Biochemist: What surface does the binder cover on this bacterial transcriptional repressor? Here are the sequences.

Target: MNMTSTLEPRLPRNHRLVLDVVHSNEQHVTVADVYALARAVNPKIGYTTVYRALQRLAELRLIRSFPSVDGKHTIYDRETREHGHFACERCGTLIDVELTVPEELWRPFALAHGVEVHSPSLLLKGLCANCRR

Starting binder: MSDDDDFDSEARFSIEIRLKLKNSNLKPLKPADDSSSIDDFDDDLASFLRPLRRYFQRLFGAPFLISAYIEKNDDGTYTLIINFSAASLPPLN

Backbone model:
Amino acid sequence: MNMTSTLEPRLPRNHRLVLDVVHSNEQHVTVADVYALARAVNPKIGYTTVYRALQRLAELRLIRSFPSVDGKHTIYDRETREHGHFACERCGTLIDVELTVPEELWRPFALAHGVEVHSPSLLLKGLCANCRR
Amino acid sequence: MSDDDDFDSEARFSIEIRLKLKNSNLKPLKPADDSSSIDDFDDDLASFLRPLRRYFQRLFGAPFLISAYIEKNDDGTYTLIINFSAASLPPLN
Repeated sequence: MNMTSTLEPRLPRNHRLVLDVVHSNEQHVTVADVYALARAVNPKIGYTTVYRALQRLAELRLIRSFPSVDGKHTIYDRETREHGHFACERCGTLIDVELTVPEELWRPFALAHGVEVHSPSLLLKGLCANCRR
Repeated sequence: MSDDDDFDSEARFSIEIRLKLKNSNLKPLKPADDSSSIDDFDDDLASFLRPLRRYFQRLFGAPFLISAYIEKNDDGTYTLIINFSAASLPPLN
């Protein structure tokens, strides 16, 4: 069942191309990776067009974005599953956050010790903007 | 006036990470004392916790204290609980 065909917003041709590139490739890609691949299909596509398309697709939740471990670039991911949460300790508001524990941080530990890591969870706790005033 | 913004030694922002483990051979951890140094953990756990602390310190721009402990689950598995605590943090954005 293709659920995206009934609920997917109409996409400009270049946004569709960018979405297809992300979906057809490695789980984690940068803007530069997508740009190089998109040019193989549309040689006239510009870097800024790719950047804005990725931004828009992430806003529409058709892909996800998060910072690289070293903080130097944005990683785009075809996987859209839920990740971390923020909980306000004052009012109890629970907010979804686009933050997870990158697998590259725990994977070496798990392999070295022969343990399986199941569904790591991340919870931020603090005060939301309203409760900080 | 003092405003009591002298930052109590207790954390004002924390990150909790829970990892469910099937076959854990991790040493029992000391009872939580947020003064825990990474030096208090065995080498294998410390080798995981140092990069993780660096990741969060870079992401949030603040130093963190670490505590970690293991809970035994009812089904015989274990959960590793890691807490990073900061006295203050810049606004999230």

Structural biologist: It covers an exposed strand edge and a neighboring helix. The binder's first strand pairs with the target's strand from H118 to K125, while its second helix lies against target L105, W106 and F109. None of these binders has been made or tested, so structures and binding effects alike are predictions.

Biochemist: Take a variant of the binder with F to W at position 13, S to W at position 14, E to V at position 16 and R to K at position 58. Which way does affinity shift?

Structural biologist: Downward, by prediction. W14 gains contact with target E89 and K125, but W13 loses the packing on target L124, V16 cannot form the salt bridge to K125, and K58 drops the hydrogen bond to target D70's backbone. Those losses may outweigh the gain.

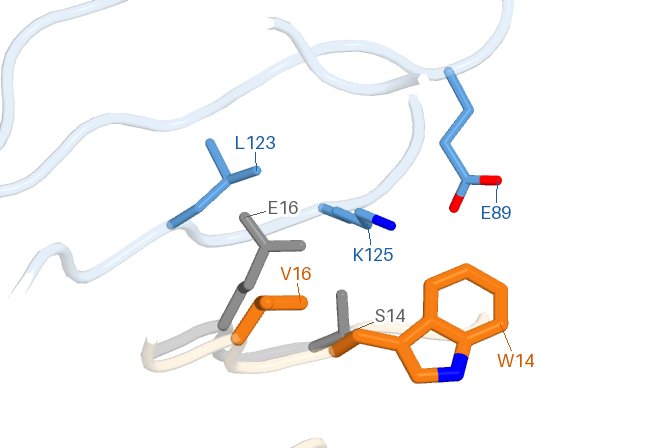
S to W at position 14 and E to V at position 16 near target E89, L123 and K125, with old side chains gray, new ones orange and target residues blue. Dashes in these pictures mark polar contacts in a single prediction; the text goes by what most predictions agree on, which may be fewer bonds.

Biochemist: What would you anticipate from I to F at position 15, I to H at position 17, K to W at position 20 and D to Y at position 44?

Structural biologist: A large predicted decline, with no reliable placement of the binder. In the baseline, strand residues I15 and I17 meet target L122, L124 and V101. Rings may fit that hydrophobic patch poorly, though no replacement is isolated.

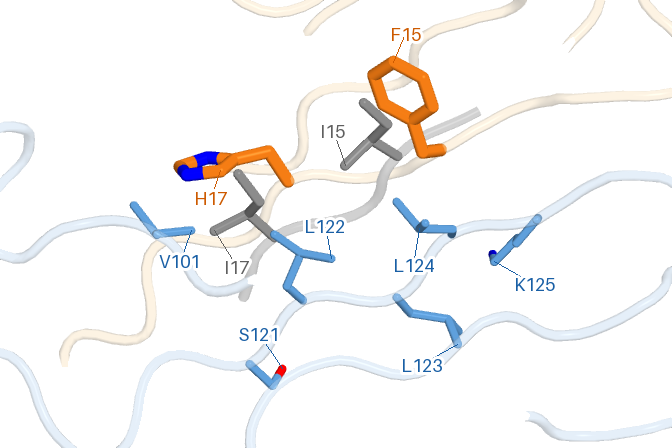
I to F at position 15 and I to H at position 17 near target V101, L122 and L124.

Biochemist: Do L to H at position 21 and R to L at position 58 impair binding?

Structural biologist: Yes, modelled binding suffers. H21 sits closer against target V115, but binder I15 loses target L124, and leucine cannot supply R58's hydrogen bond to target D70. Both variants lacking that arginine fall behind, suggesting the bond helps.

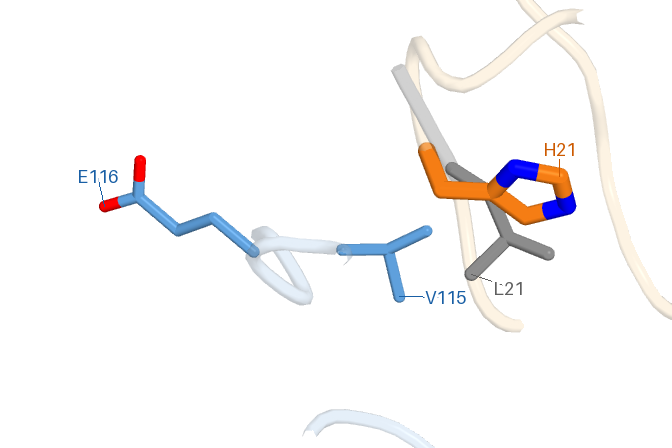
L to H at position 21 near target V115 and E116.

Biochemist: Do L to Q at position 19, D to W at position 44, L to E at position 52 and Y to F at position 55 weaken the interaction?

Structural biologist: Yes, sharply in the prediction, which settles on no dependable arrangement. Binder L19 normally rests on target V117 and P120, and L52 on target L105. An amide and a charge are probably costly to bury there.

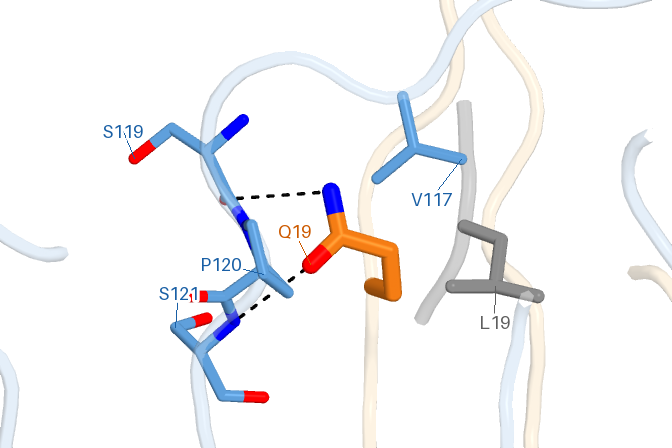
L to Q at position 19 near target V117 and P120.

Biochemist: Where do F to Y at position 13 and L to R at position 52 take affinity?

Structural biologist: Likely far downward, and the binder's position becomes uncertain. The original residues touch target L124 and L105, leucines that offer no partner for a hydroxyl or a positive charge. Either replacement could be responsible.

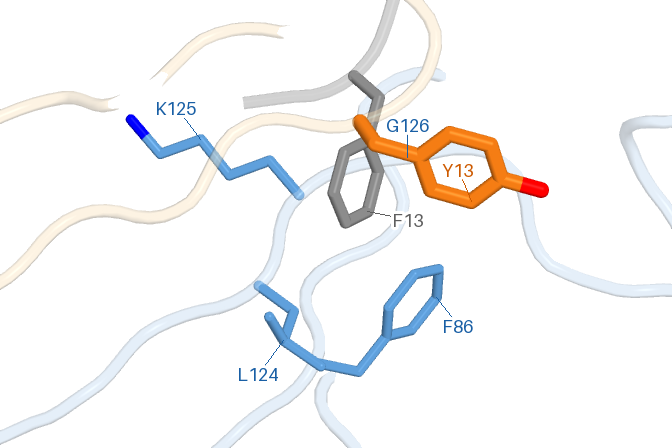
F to Y at position 13 near target F86 and L124.

Biochemist: What do you expect from E to Q at position 16 and L to N at position 19?

Structural biologist: A decline in predicted binding. The binder shifts, and Q16 loses both the salt bridge to target K125 and the backbone pairing with L123. Polar N19 leaves target V117 and P120. New helix contacts with target T100 and V101 apparently fail to compensate.

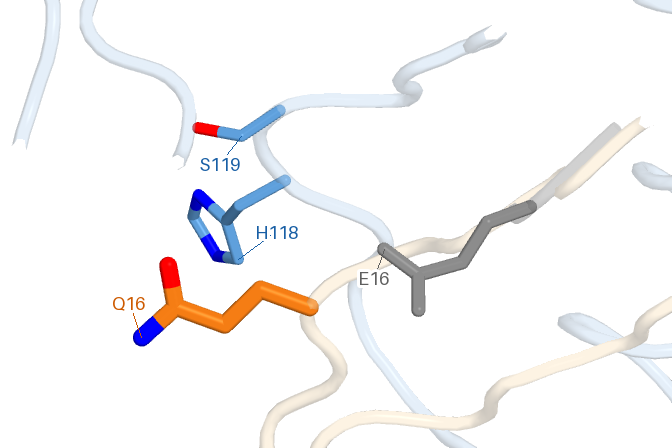
E to Q at position 16 near target H118 and S119.

Biochemist: Does L to Y at position 92 harm binding?

Structural biologist: No, predicted binding is about the same. This loop residue gives up target F86 and only grazes target R132, while binder L52 loses target L105. The tail's contact seems dispensable.

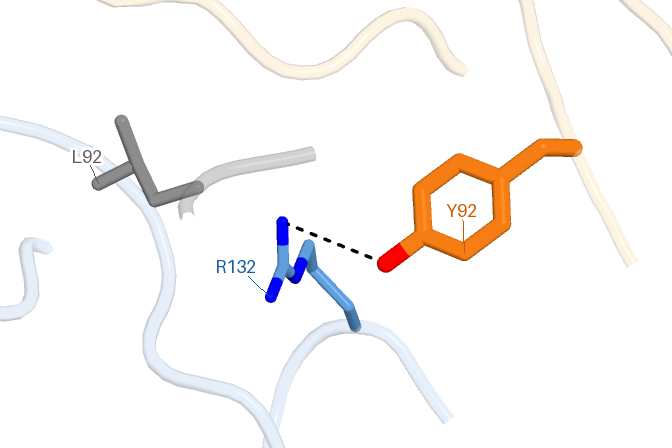
L to Y at position 92 near target R132.

Biochemist: Is the interaction weaker with I to T at position 17, R to L at position 18, L to F at position 26 and P to E at position 91?

Structural biologist: Yes, much weaker by prediction, with no trustworthy complex. Binder I17 packs against target V101 and R18 pairs with the backbone of target S121, whereas the two loop positions are peripheral. Disturbing the strand is a plausible cause.

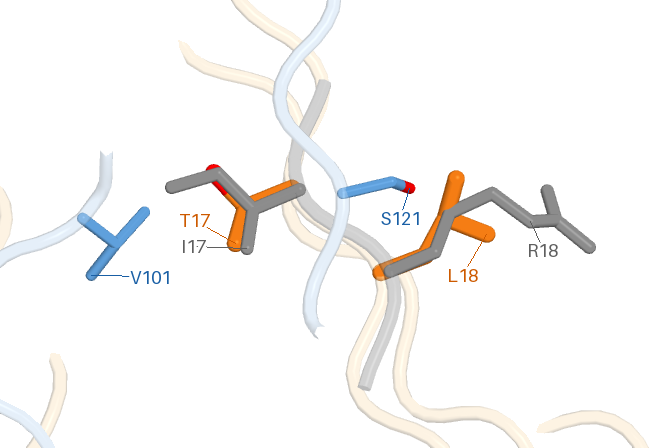
I to T at position 17 and R to L at position 18 near target V101 and S121.

Biochemist: Predict the direction for R to K at position 12, F to P at position 13, F to E at position 48 and Y to W at position 55.

Structural biologist: Downward; affinity likely drops, and the docking is uncertain. Glutamate would put a charge where binder F48 meets target L105, W106 and F109, and proline removes the ring lying on target L124. Either could hurt, as could extra bulk beside target P102.

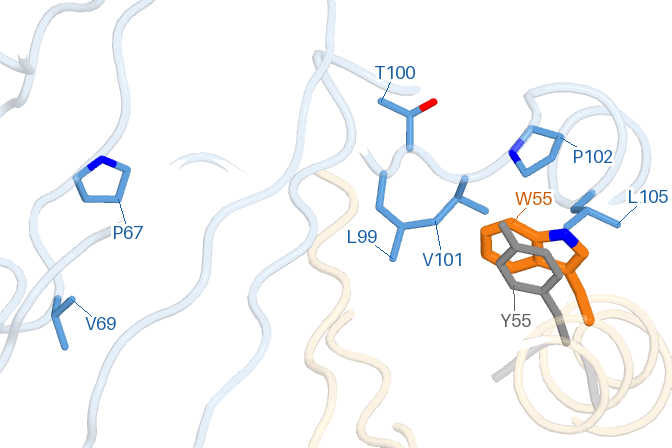
Y to W at position 55 near target P102 and L105.

Biochemist: What outcome would D to N at position 44 have?

Structural biologist: Essentially no predicted change. The similarly sized asparagine still touches target H113, so the charge seems unnecessary. Binder L52 again loses target L105 without evident cost.

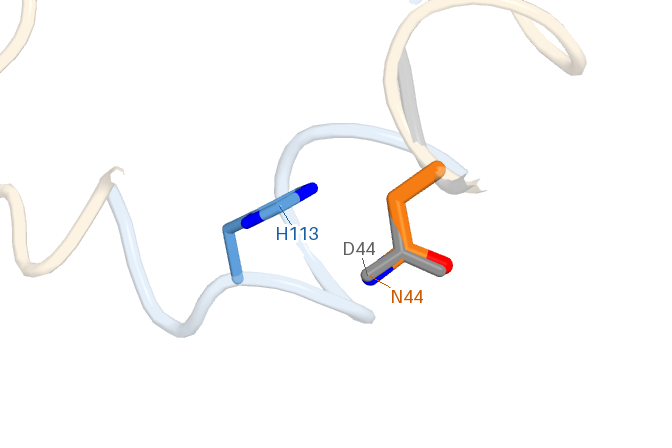
D to N at position 44 near target H113.

Biochemist: Do F to A at position 7 and K to I at position 20 impair binding?

Structural biologist: No, predicted binding improves, and this variant becomes the baseline. I20 keeps the backbone bond to target H118 and adds packing against it; branched side chains also suit strands. Position 7 makes no lasting contact either way, but may contribute. Binder A11 gains target L127, while E16 keeps its salt bridge to target K125 with less packing.

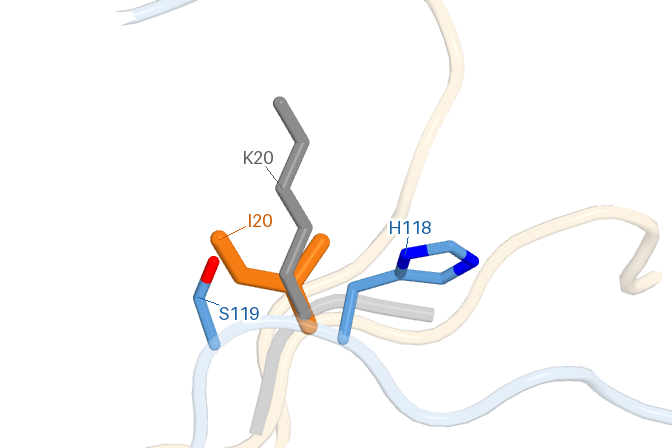
K to I at position 20 near target H118 and S119.

Biochemist: Do A to L at position 11, E to K at position 16, L to F at position 21 and P to V at position 51 loosen the interaction?

Structural biologist: Yes, greatly, in the model. The strand pairing slips by two residues: K16 bonds to target S121 instead of L123, and binder S14 to L123 instead of K125. Binder I15 and I17 lose target L124 and V101. Repulsion from target K125 might encourage the slip, which new packing by F21 and V51 does not offset.

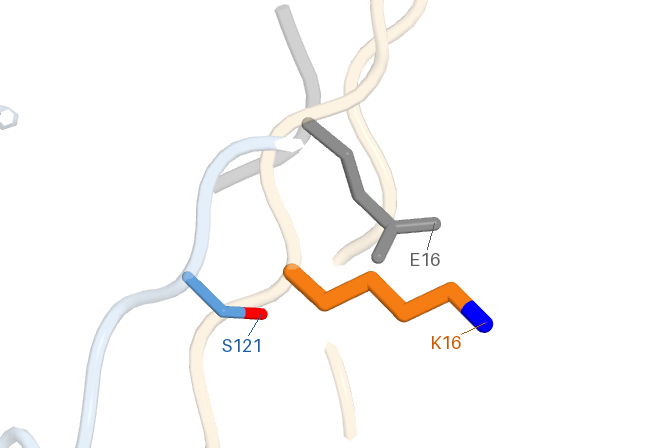
E to K at position 16 near target S121.

Biochemist: How does affinity move with D to L at position 8, S to R at position 47, P to A at position 51 and L to T at position 52?

Structural biologist: Likely upward, so all four join the baseline. T52 still packs on target L105, A51 only brushes it, and L8 and R47 have no steady partner. Contacts with target L127 and H113 disappear, so the interface doesn't explain the gain. Removing a proline might steady the binder's helix.

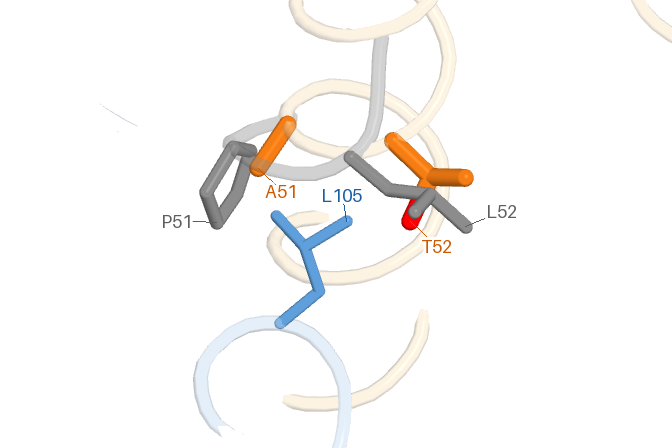
L to T at position 52 and P to A at position 51 near target L105.

Biochemist: What would you anticipate from F to M at position 48?

Structural biologist: Little predicted change. Methionine loses target L105 but keeps W106 and F109, so a flexible hydrophobic chain seems an adequate substitute for the ring. The baseline keeps F48.

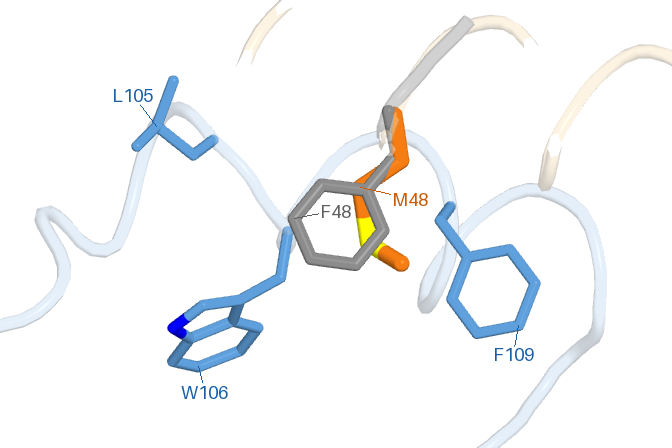
F to M at position 48 near target L105, W106 and F109.

Biochemist: Is binding impaired by E to G at position 10, L to M at position 19, I to T at position 20 and P to S at position 90?

Structural biologist: No, it is predicted to hold about level. G10 loses a salt bridge to target R90 and contact with L127, while M19 keeps target V117 and P120 and reaches W106. T20, branched like isoleucine, preserves both contacts with target H118. Losses and gains may cancel.

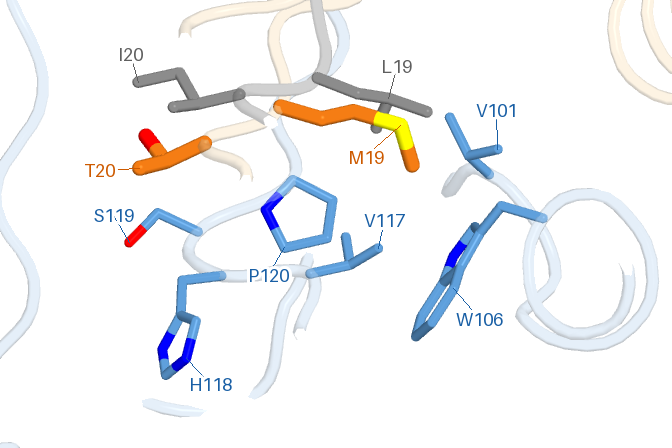
L to M at position 19 and I to T at position 20 near target W106, V117, H118 and P120.

Biochemist: Do E to Y at position 16, I to V at position 17, F to D at position 56 and F to E at position 60 weaken the interaction?

Structural biologist: Yes, severely by prediction, leaving no credible binding geometry. The binder's two phenylalanines cover target L122, L99 and L124, where acids would probably be unwelcome. Tyrosine also forfeits the salt bridge to target K125.

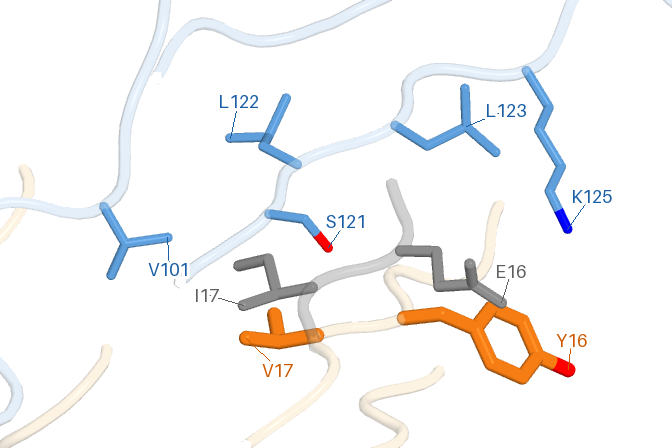
E to Y at position 16 and I to V at position 17 near target V101, L122 and K125.

Biochemist: Which direction does A to P at position 86 send affinity?

Structural biologist: Upward, by prediction, and the proline enters the baseline. Neither residue steadily touches the target from the binder's third strand, and binder I15 loses target L122, so contacts offer no explanation. Proline may stiffen the local backbone.

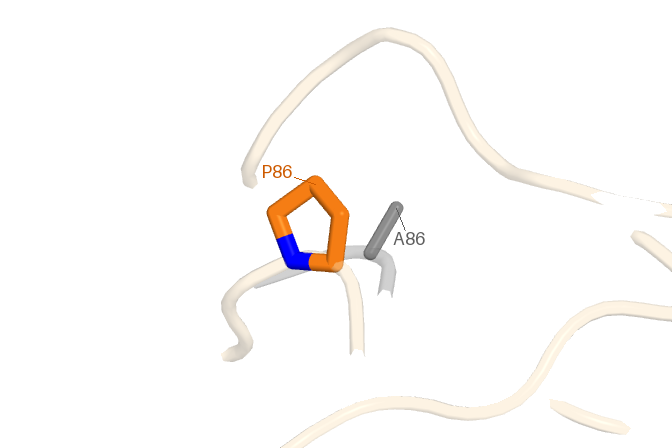
A to P at position 86, with no target residue close enough to draw.

Biochemist: What do you expect from P to D at position 28 with F to M at position 48?

Structural biologist: Essentially unchanged modelled binding. Loop position 28 stays clear of the target, and M48 again holds target W106 and F109 while releasing L105.

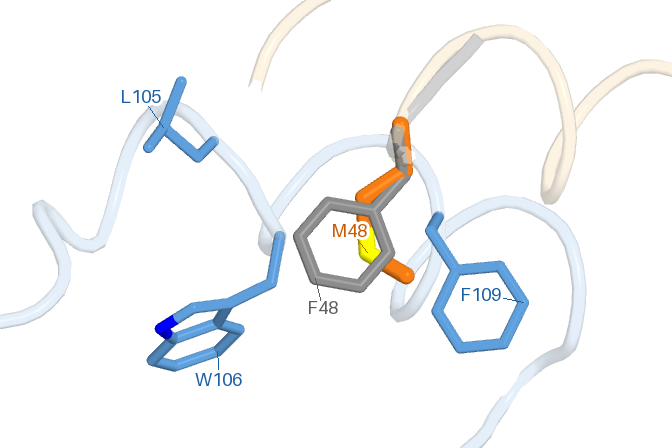
F to M at position 48 beside target L105, W106 and F109.

Biochemist: Does S to G at position 36 impair binding?

Structural biologist: No, predicted binding is left intact, with no gain either. This position in the binder's first helix has no steady target partner before or after.

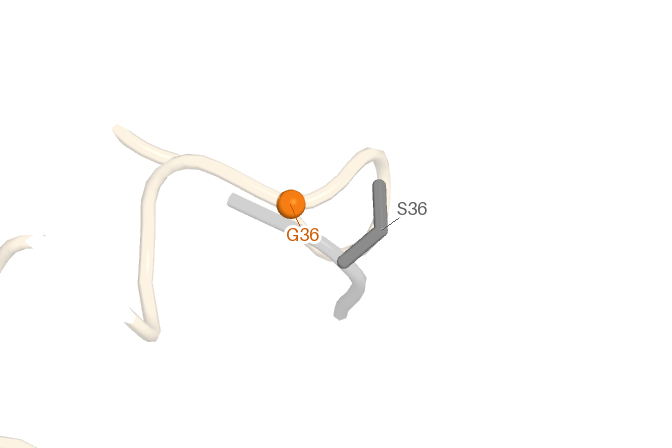
S to G at position 36, with no target residue close enough to draw.

Biochemist: Which design comes out best overall?

Structural biologist: The one carrying A7, L8, I20, R47, A51, T52 and P86. Its modelled interface is confident, and its predicted binding is far better than the start's.

Final binder: MSDDDDALSEARFSIEIRLILKNSNLKPLKPADDSSSIDDFDDDLARFLRATRRYFQRLFGAPFLISAYIEKNDDGTYTLIINFSPASLPPLN

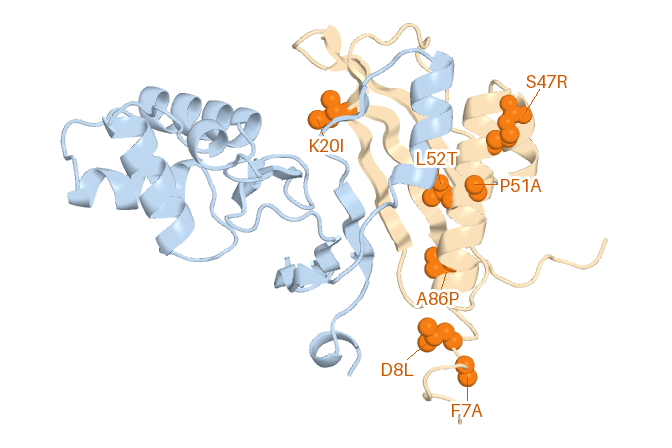
The whole final complex, target pale blue and binder pale orange, with side chains that differ from the start as orange spheres.

Biochemist: So what does this target want from a binder?

Structural biologist: The predictions favor a strand paired in register, with binder positions 14, 16, 18, 20 and 22 bonding to the backbone of target K125, L123, S121, H118 and E116. They favor glutamate at 16 opposite K125, and a branched residue, isoleucine or threonine, at 20 against H118.

They also favor hydrophobic cover: binder F13 and I15 on target L124, I17 on V101, and leucine or methionine at 19 on V117 and P120. The binder's helix contributes phenylalanine or methionine at 48 against target W106 and F109, Y55 on P102 and L105, F56 on L122 and F60 on L99. Threonine serves at 52, and R58 seems worth keeping.

They disfavor charges at binder positions 48, 52, 56 and 60, polar residues at 17 and 19, and replacing F13 or E16, although those lessons all come from combined replacements.